# A nanobody against Opisthorchis viverrini glycolipid transfer protein

The surface this nanobody covers on the glycolipid transfer protein of Opisthorchis viverrini is mostly helical, with exposed hydrophobic side chains beside polar loop residues. All structures and binding changes described here come from a computational model, and none is measured.

Target sequence: MEDALKVSNAVRDLNATHLRDMLQQEQTLHLSKKDSSGSVGLLWLKRTYEFLIRTLWHLSQSTSADSMYDIIIKAYDETLTKHHNRLMRHTFKLILHSLPKRSAFIKKLAYDHDGCERQVLSGAANCVKMLQPIVAKLNELLLEFQLEDIS

Starting nanobody: QVQLQESGGGLVQAGGSLRLSCAASERLDSFLAMGWFRQAPGREREFLAQIIIRLGITYYAESVKDRTTISRDNAKNTVYLEMNNLNADDTGIYFCAALRSLLYPPNGEFNYWGQGTQVTVSS

A model of the two together, with the target as the first chain:
Amino acid sequence: MEDALKVSNAVRDLNATHLRDMLQQEQTLHLSKKDSSGSVGLLWLKRTYEFLIRTLWHLSQSTSADSMYDIIIKAYDETLTKHHNRLMRHTFKLILHSLPKRSAFIKKLAYDHDGCERQVLSGAANCVKMLQPIVAKLNELLLEFQLEDIS
Amino acid sequence: QVQLQESGGGLVQAGGSLRLSCAASERLDSFLAMGWFRQAPGREREFLAQIIIRLGITYYAESVKDRTTISRDNAKNTVYLEMNNLNADDTGIYFCAALRSLLYPPNGEFNYWGQGTQVTVSS
């Protein structure tokens, strides 16, 4: 959970004015859709965070009856699936079959400490609450510049 | 900076086999997956086979799965395509491709592509 909190703090420190200036400059120069652009980088960073937020949320609401596959596939279907073609969706699902058991995953998030499930799940929910408004603001910015799909 | 080099193309008789190699400029386990595609003249590029590098799991296009094998040699940083019982429809340019990560692929494309190697199947 500490790593998720560090990520939350780093994203919270983003300067929206500088990001807006970058996006505007690239749009003016017709560079926004180049794979190497800051615009495409920001888009995928935001999409990755949307997936991670939904993963953390479903983990926080999960019980021992849930597998990591179940948790992650729900998050995937809500976020990244629409941005992947059929081959990539299939690749993602194949990889999910290699996931560890939920208990092992939770132990890893607790830095290999045992008996921390409640704290890990509570920490995951808190990370969602901290990250969600930041990601929503990034999404609004990307929509303003017509870089993200309107669903 | 990633370079993929295909080899083993050329002229093949119908009913014969092809064996293609793809040498990567870095360790294979730095990629999530590697795959083979082909493009016939005037047609869109089509997926043939892929391998999930760290897991060894393979996946094939339905149209070729009964006669196609993808494999890798991690020590040589090389991925192979073997296809048997070739026919004229197998003529085209064969491309090796690499996928770095599912969290980074813009709109579901493989990240790196080789220059391609021509395979021509004669009757």

Numbering runs sequentially along each chain and follows no antibody scheme. Every mutation is in the binder, whose three variable loops are CDR1, CDR2 and CDR3. Each candidate is made from, and compared with, the best design so far, called the parent.

## CDR3 around target M88

What happens to affinity when L99I is introduced?

Result: Predicted affinity holds steady. Binder L99 in CDR3 rests against target M88, whereas isoleucine only grazes it, and binder I52 picks up contact with target T91. Close packing at position 99 appears dispensable.

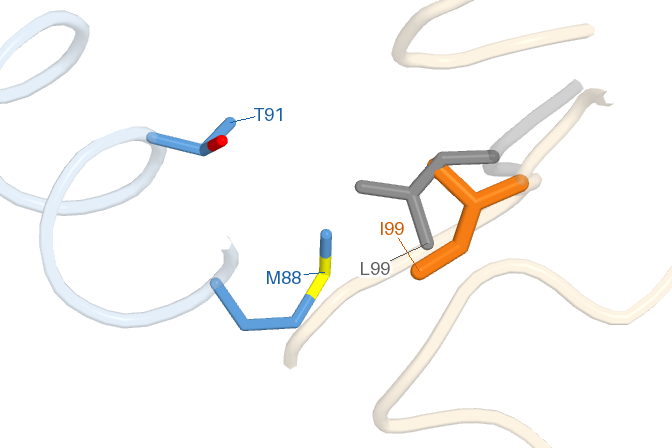
L99I beside target M88 and T91, with the old side chain gray, the new one orange and target residues blue. The close-ups each come from a single predicted structure, whose polar contacts are dashed; the text goes by what most predictions agree on, which may be fewer bonds.

Does L102D help, hurt or make no difference?

Result: It hurts predicted binding badly. Binder L102 in CDR3 nestles against target M88, T91 and F92 and makes a backbone hydrogen bond to H84. With aspartate, the model finds no reliable binding arrangement, probably because burying a charge in this largely nonpolar patch is costly.

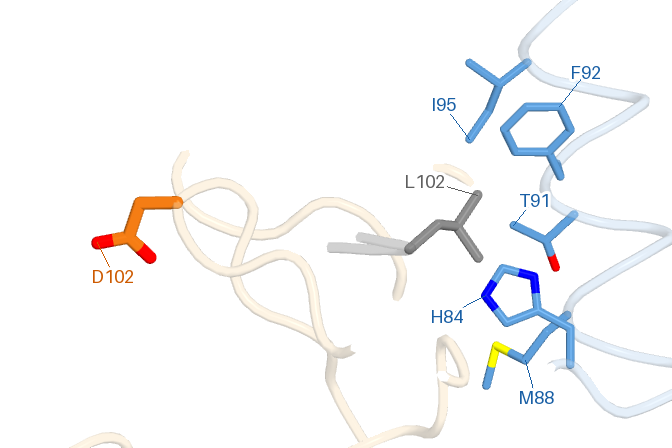
L102D laid onto the parent's pose, with target H84, M88, T91, F92 and I95.

Does E109R reduce affinity for the target?

Result: No, predicted affinity seems steady. Binder E109 in CDR3 only brushes target M88, while arginine forms a salt bridge with target D35. Exposed charge pairs compete with water, which may explain the lack of benefit.

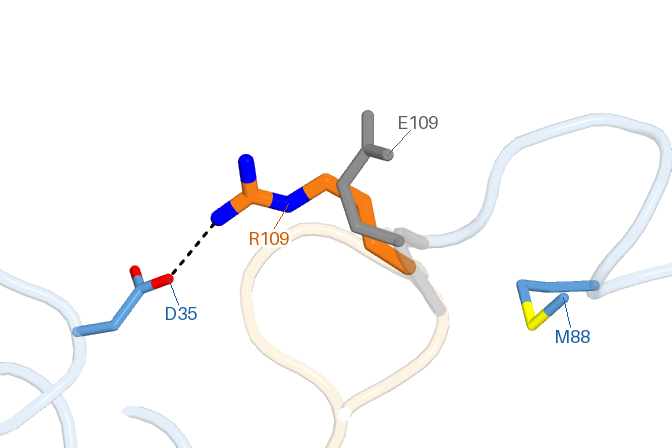
E109R with target D35 and M88.

Does L102Q make the nanobody bind better?

Result: No, it is predicted to bind far worse, and the binder cannot be placed with confidence. Glutamine is uncharged, so charge alone cannot explain both losses at this position. The patch around target M88 and F92 seems to need a hydrophobic partner like leucine.

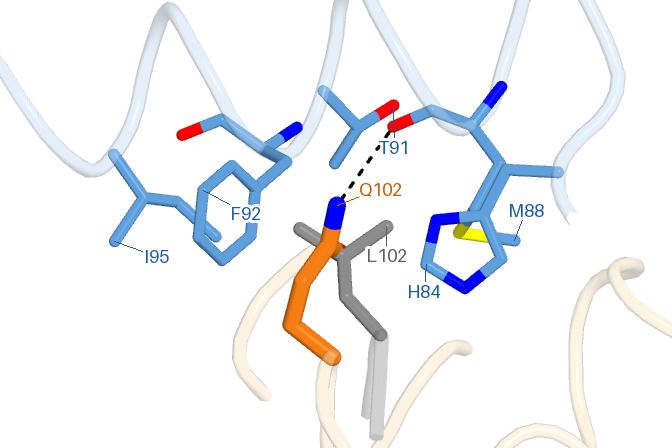
L102Q with target H84, M88, T91, F92 and I95.

## CDR2 and CDR3 along the target helices

Can you tell whether Y59F+L103M improves affinity?

Result: Computed affinity is steady. In CDR2, F59 keeps tyrosine's contacts with target L87, H90 and L94 despite lacking the hydroxyl. In CDR3, M103 gives up a backbone hydrogen bond to target T48 but lies against T48 and L80 as well as F51. Binder P105 also meets target W44, with no net gain.

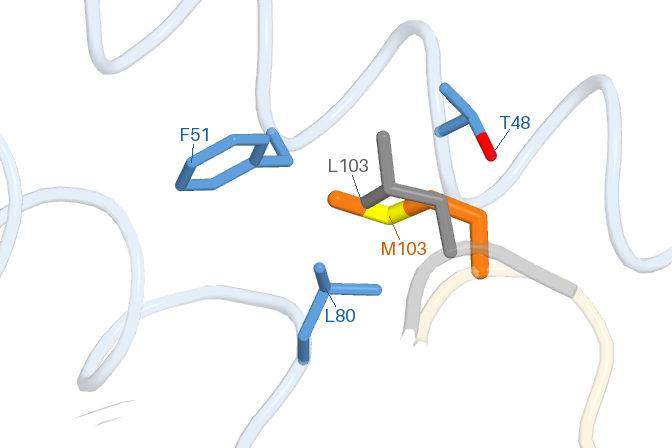
L103M with target T48, F51 and L80.

What happens to affinity with Q50T?

Result: Predicted affinity falls. Binder Q50 in CDR2 hydrogen-bonds to target T91, which the shorter threonine hardly reaches. Binder L102 also loses its packing on T91, and binder G108 its backbone hydrogen bond to target N85. A new hydrogen bond from binder N107 to target D35 apparently cannot compensate.

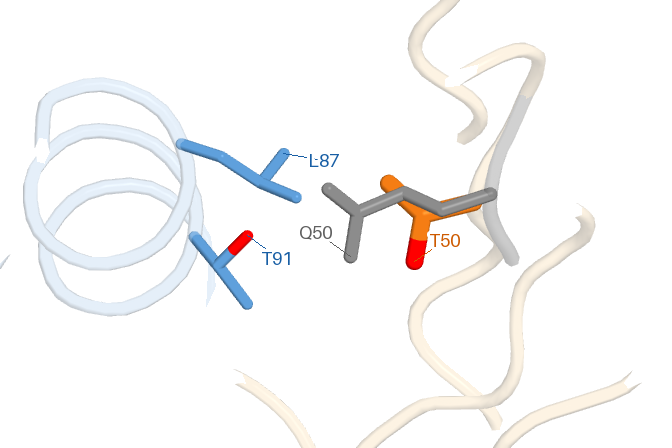
Q50T with target L87 and T91.

Is L55R+F110T helpful, harmful or neutral?

Result: Very harmful to predicted binding, with no dependable model of the complex. In the parent, L55 of CDR2 covers target I95 and S98, while F110 of CDR3 covers target L87 and M88. Both mutations replace a hydrophobic side chain with a polar one, and this candidate cannot separate their effects.

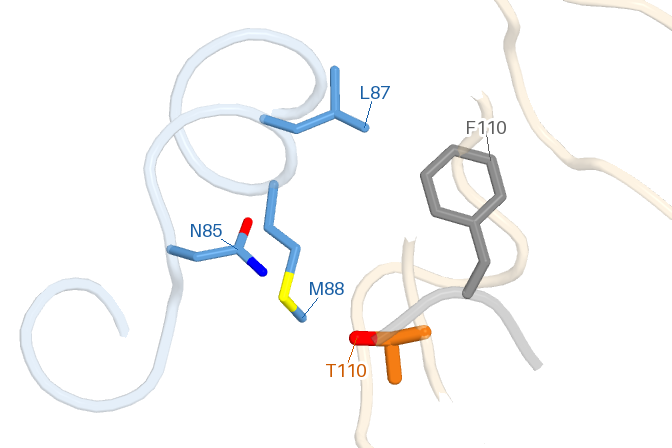
F110T with target N85, L87 and M88.

Does F110S reduce affinity?

Result: Yes, predicted affinity drops sharply, and no trustworthy pose emerges. Serine is presumably too small and polar to replace the ring against target L87 and M88. Losing that ring could also account for the previous candidate, leaving the effect of L55R unknown.

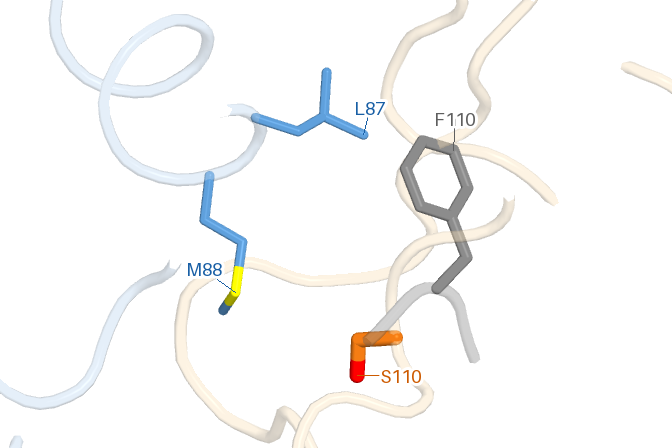
F110S with target L87 and M88.

Does G108W make the nanobody bind better?

Result: No, modelled binding stays about the same. Binder G108 in CDR3 makes a backbone hydrogen bond to target N85. Tryptophan instead leans on target W44, as binder P105 now does too. Meanwhile, binder L102 loses its bond to target H84 and its packing on M88, so gains and losses may cancel.

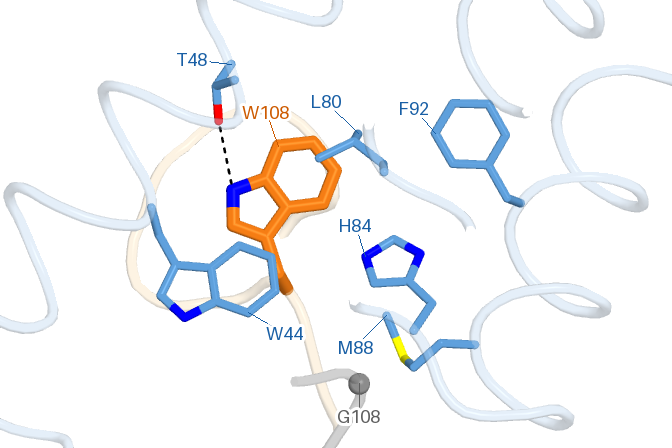
G108W, with the parent laid onto the new pose, near target W44, H84, M88 and F92.

Would you expect E109L to improve affinity?

Result: Computed affinity drops. Glutamate makes only glancing contact with target M88, and leucine does little more with N85 and M88, although binder P105 gains contact with target W44. These contacts do not explain the loss. Since arginine is tolerated, the position may prefer a polar side chain.

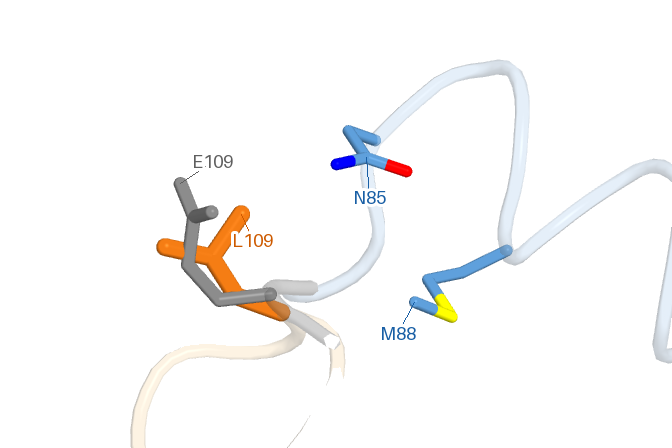
E109L with target N85 and M88.

What happens to affinity when Q50T+I52T is introduced?

Result: Predicted affinity holds steady. As with Q50T alone, the hydrogen bonds to target T91 and N85 disappear, along with binder L102's packing on T91. However, T52 in CDR2 reaches target L94 as well as isoleucine's partner I95, and binder R54 and L55 gain contacts with target S98 and H97, respectively. I52T seems to offset the cost of Q50T, but the starting design remains the parent.

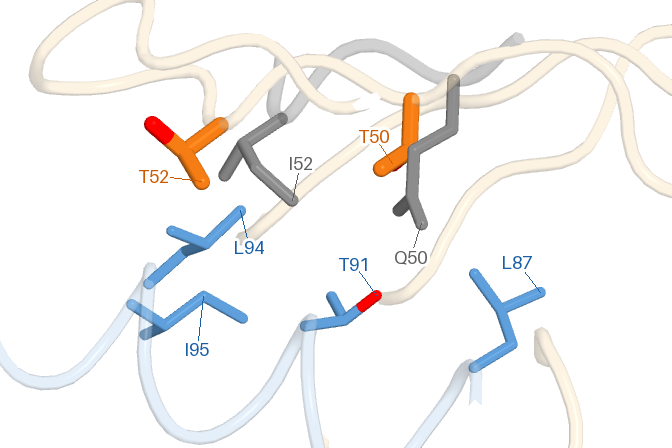
Q50T+I52T with target L87, T91, L94 and I95.

## CDR3 around target D35, W44 and F51

Does N107R+F110Y help, hurt or make no difference?

Result: It helps predicted binding, and this candidate becomes the parent. Binder N107 scarcely meets target W44, whereas arginine forms a salt bridge with D35. Binder Y110 keeps an aromatic ring on target L87 but no longer packs against M88. Binder I52, L102 and P105 gain packing on target T91, H84 and W44, respectively. Neither mutation can be credited alone.

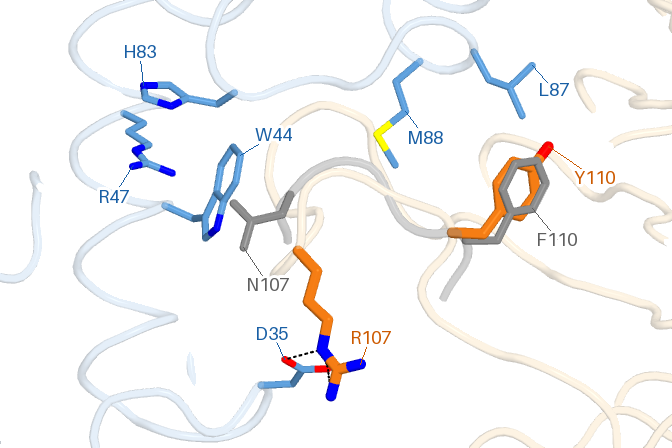
N107R+F110Y with target D35, W44, L87 and M88.

Does Y104N reduce affinity?

Result: No, computed affinity seems steady. Both tyrosine and the smaller asparagine sit against target W44, suggesting that this CDR3 position does not need a ring. The parent keeps Y104.

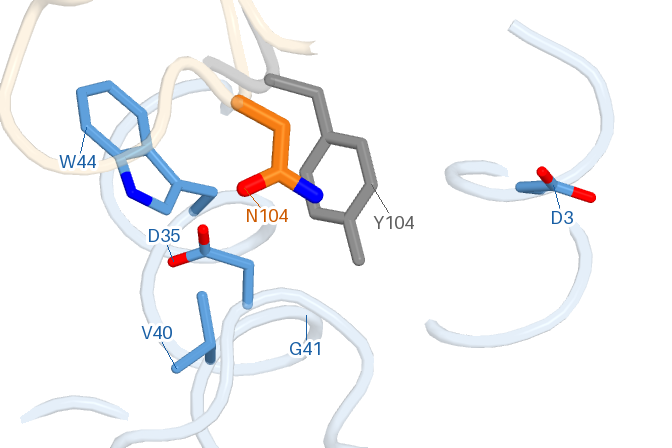
Y104N with target D35, V40, G41 and W44.

Does R107T make the nanobody bind better?

Result: No, predicted binding stays about the same. Threonine gives up the salt bridge to target D35 and only skims W44 and H83. Binder Y110 regains target M88, while binder L102 and P105 lose packing on target H84 and M88, respectively. The bridge thus looks dispensable, which hints, without proving it, that F110Y matters more in the earlier pair. The parent keeps R107.

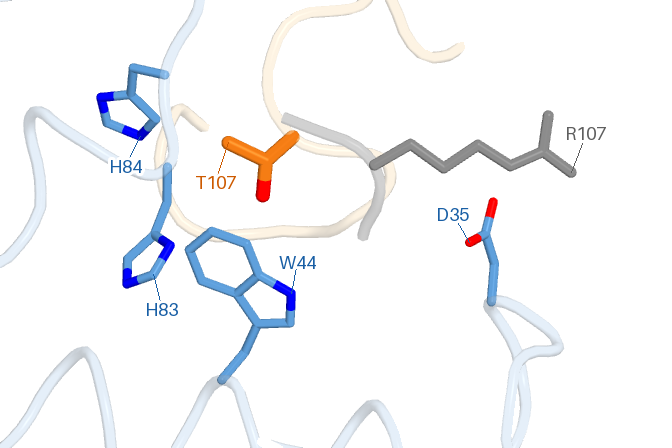
R107T with target D35, W44, H83 and H84.

Can you tell whether L103F improves affinity?

Result: Predicted affinity improves, and L103F is carried forward. In the current parent, L103 of CDR3 makes only faint contact with target W44, T48 and L80. Phenylalanine settles against T48, F51 and L80, and binder P106 gains contact with target V40. Methionine reaches the same three residues in an earlier, neutral pair, so the rigid ring may fill the space better, though those candidates also differ elsewhere.

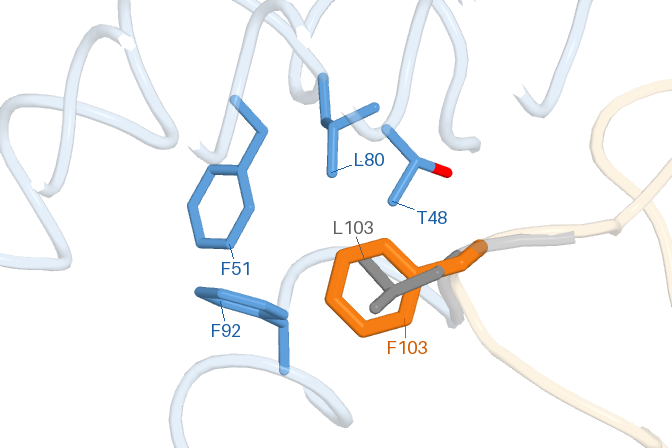
L103F with target T48, F51, L80 and F92.

What happens to affinity with P105V?

Result: Predicted affinity rises, and P105V joins the parent. Proline and valine both contact target W44 and M88. Binder R107 adds packing against target D35, while binder Y104 loses contact with target G41. The contacts offer no clear explanation, although removing proline's backbone constraint may let CDR3 settle more favorably.

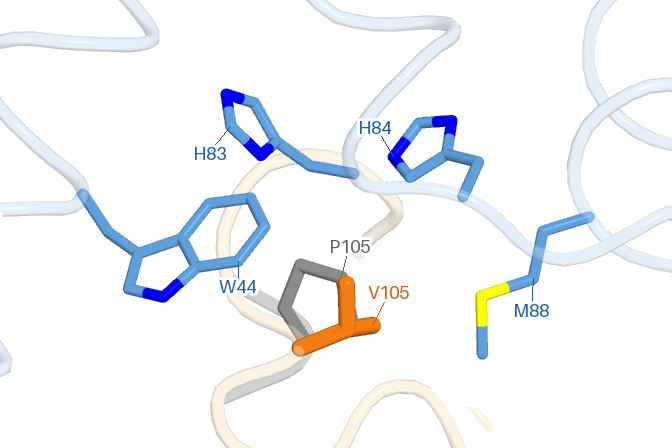
P105V with target W44, H83, H84 and M88.

## CDR2 at target T91

Is Q50L helpful, harmful or neutral?

Result: Harmful to predicted binding, so the parent keeps Q50. Glutamine both hydrogen-bonds to and rests on target T91, whereas leucine contacts target L87. Binder I52 and L102 lose their packing on T91 too. Together with Q50T, this suggests that the position benefits from both reach and a polar tip.

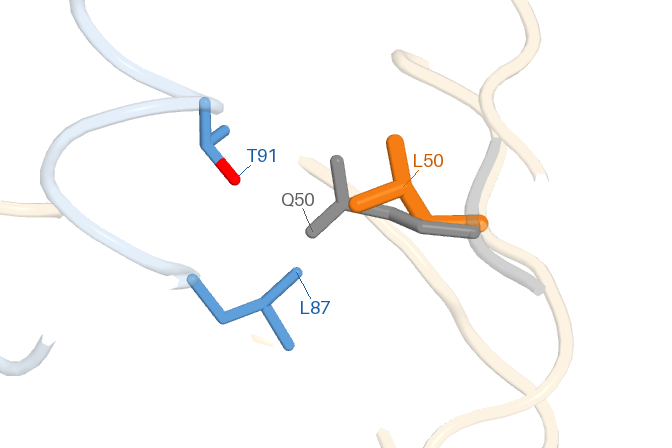
Q50L with target L87 and T91.

## The whole interface

The best design carries L103F+P105V+N107R+F110Y, all in CDR3. It is predicted to bind far better than the starting nanobody, and its interface is modelled with confidence.

Final nanobody: QVQLQESGGGLVQAGGSLRLSCAASERLDSFLAMGWFRQAPGREREFLAQIIIRLGITYYAESVKDRTTISRDNAKNTVYLEMNNLNADDTGIYFCAALRSLFYVPRGEYNYWGQGTQVTVSS

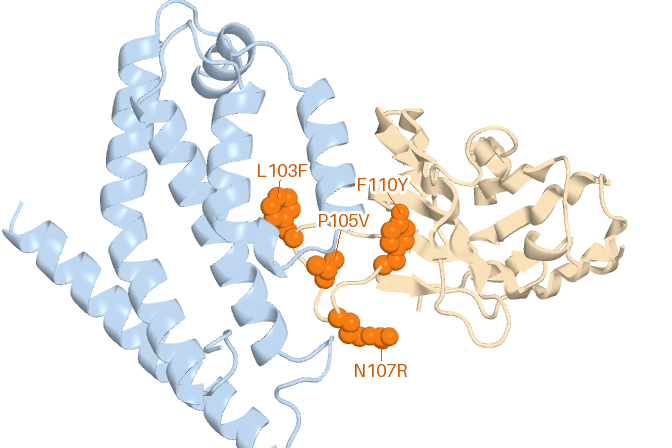
The final complex, with the target pale blue, the binder pale orange and side chains that differ from the start as orange spheres.

The predictions favor a binder that covers the target helix from L87 to I95 with hydrophobic side chains. Binder positions 102 and 110 appear to carry this interface, with leucine at 102 against target M88, T91 and F92, and an aromatic ring at 110 against target L87. Beside them, the model favors phenylalanine at 103 for target T48, F51 and L80, and valine at 105 for target W44 and M88. Amid this packing, glutamine at binder position 50 gives target T91 a hydrogen-bonding partner.

The predictions argue against polar replacements at binder position 102, small polar residues at 110, leucine at 109, and swapping Q50 alone for threonine or leucine. Binder positions 99, 104, 107 and 108 tolerate the replacements tried. Salt bridges to target D35 show no clear benefit by themselves, so the model appears to reward well-fitted nonpolar packing more than added charge pairs.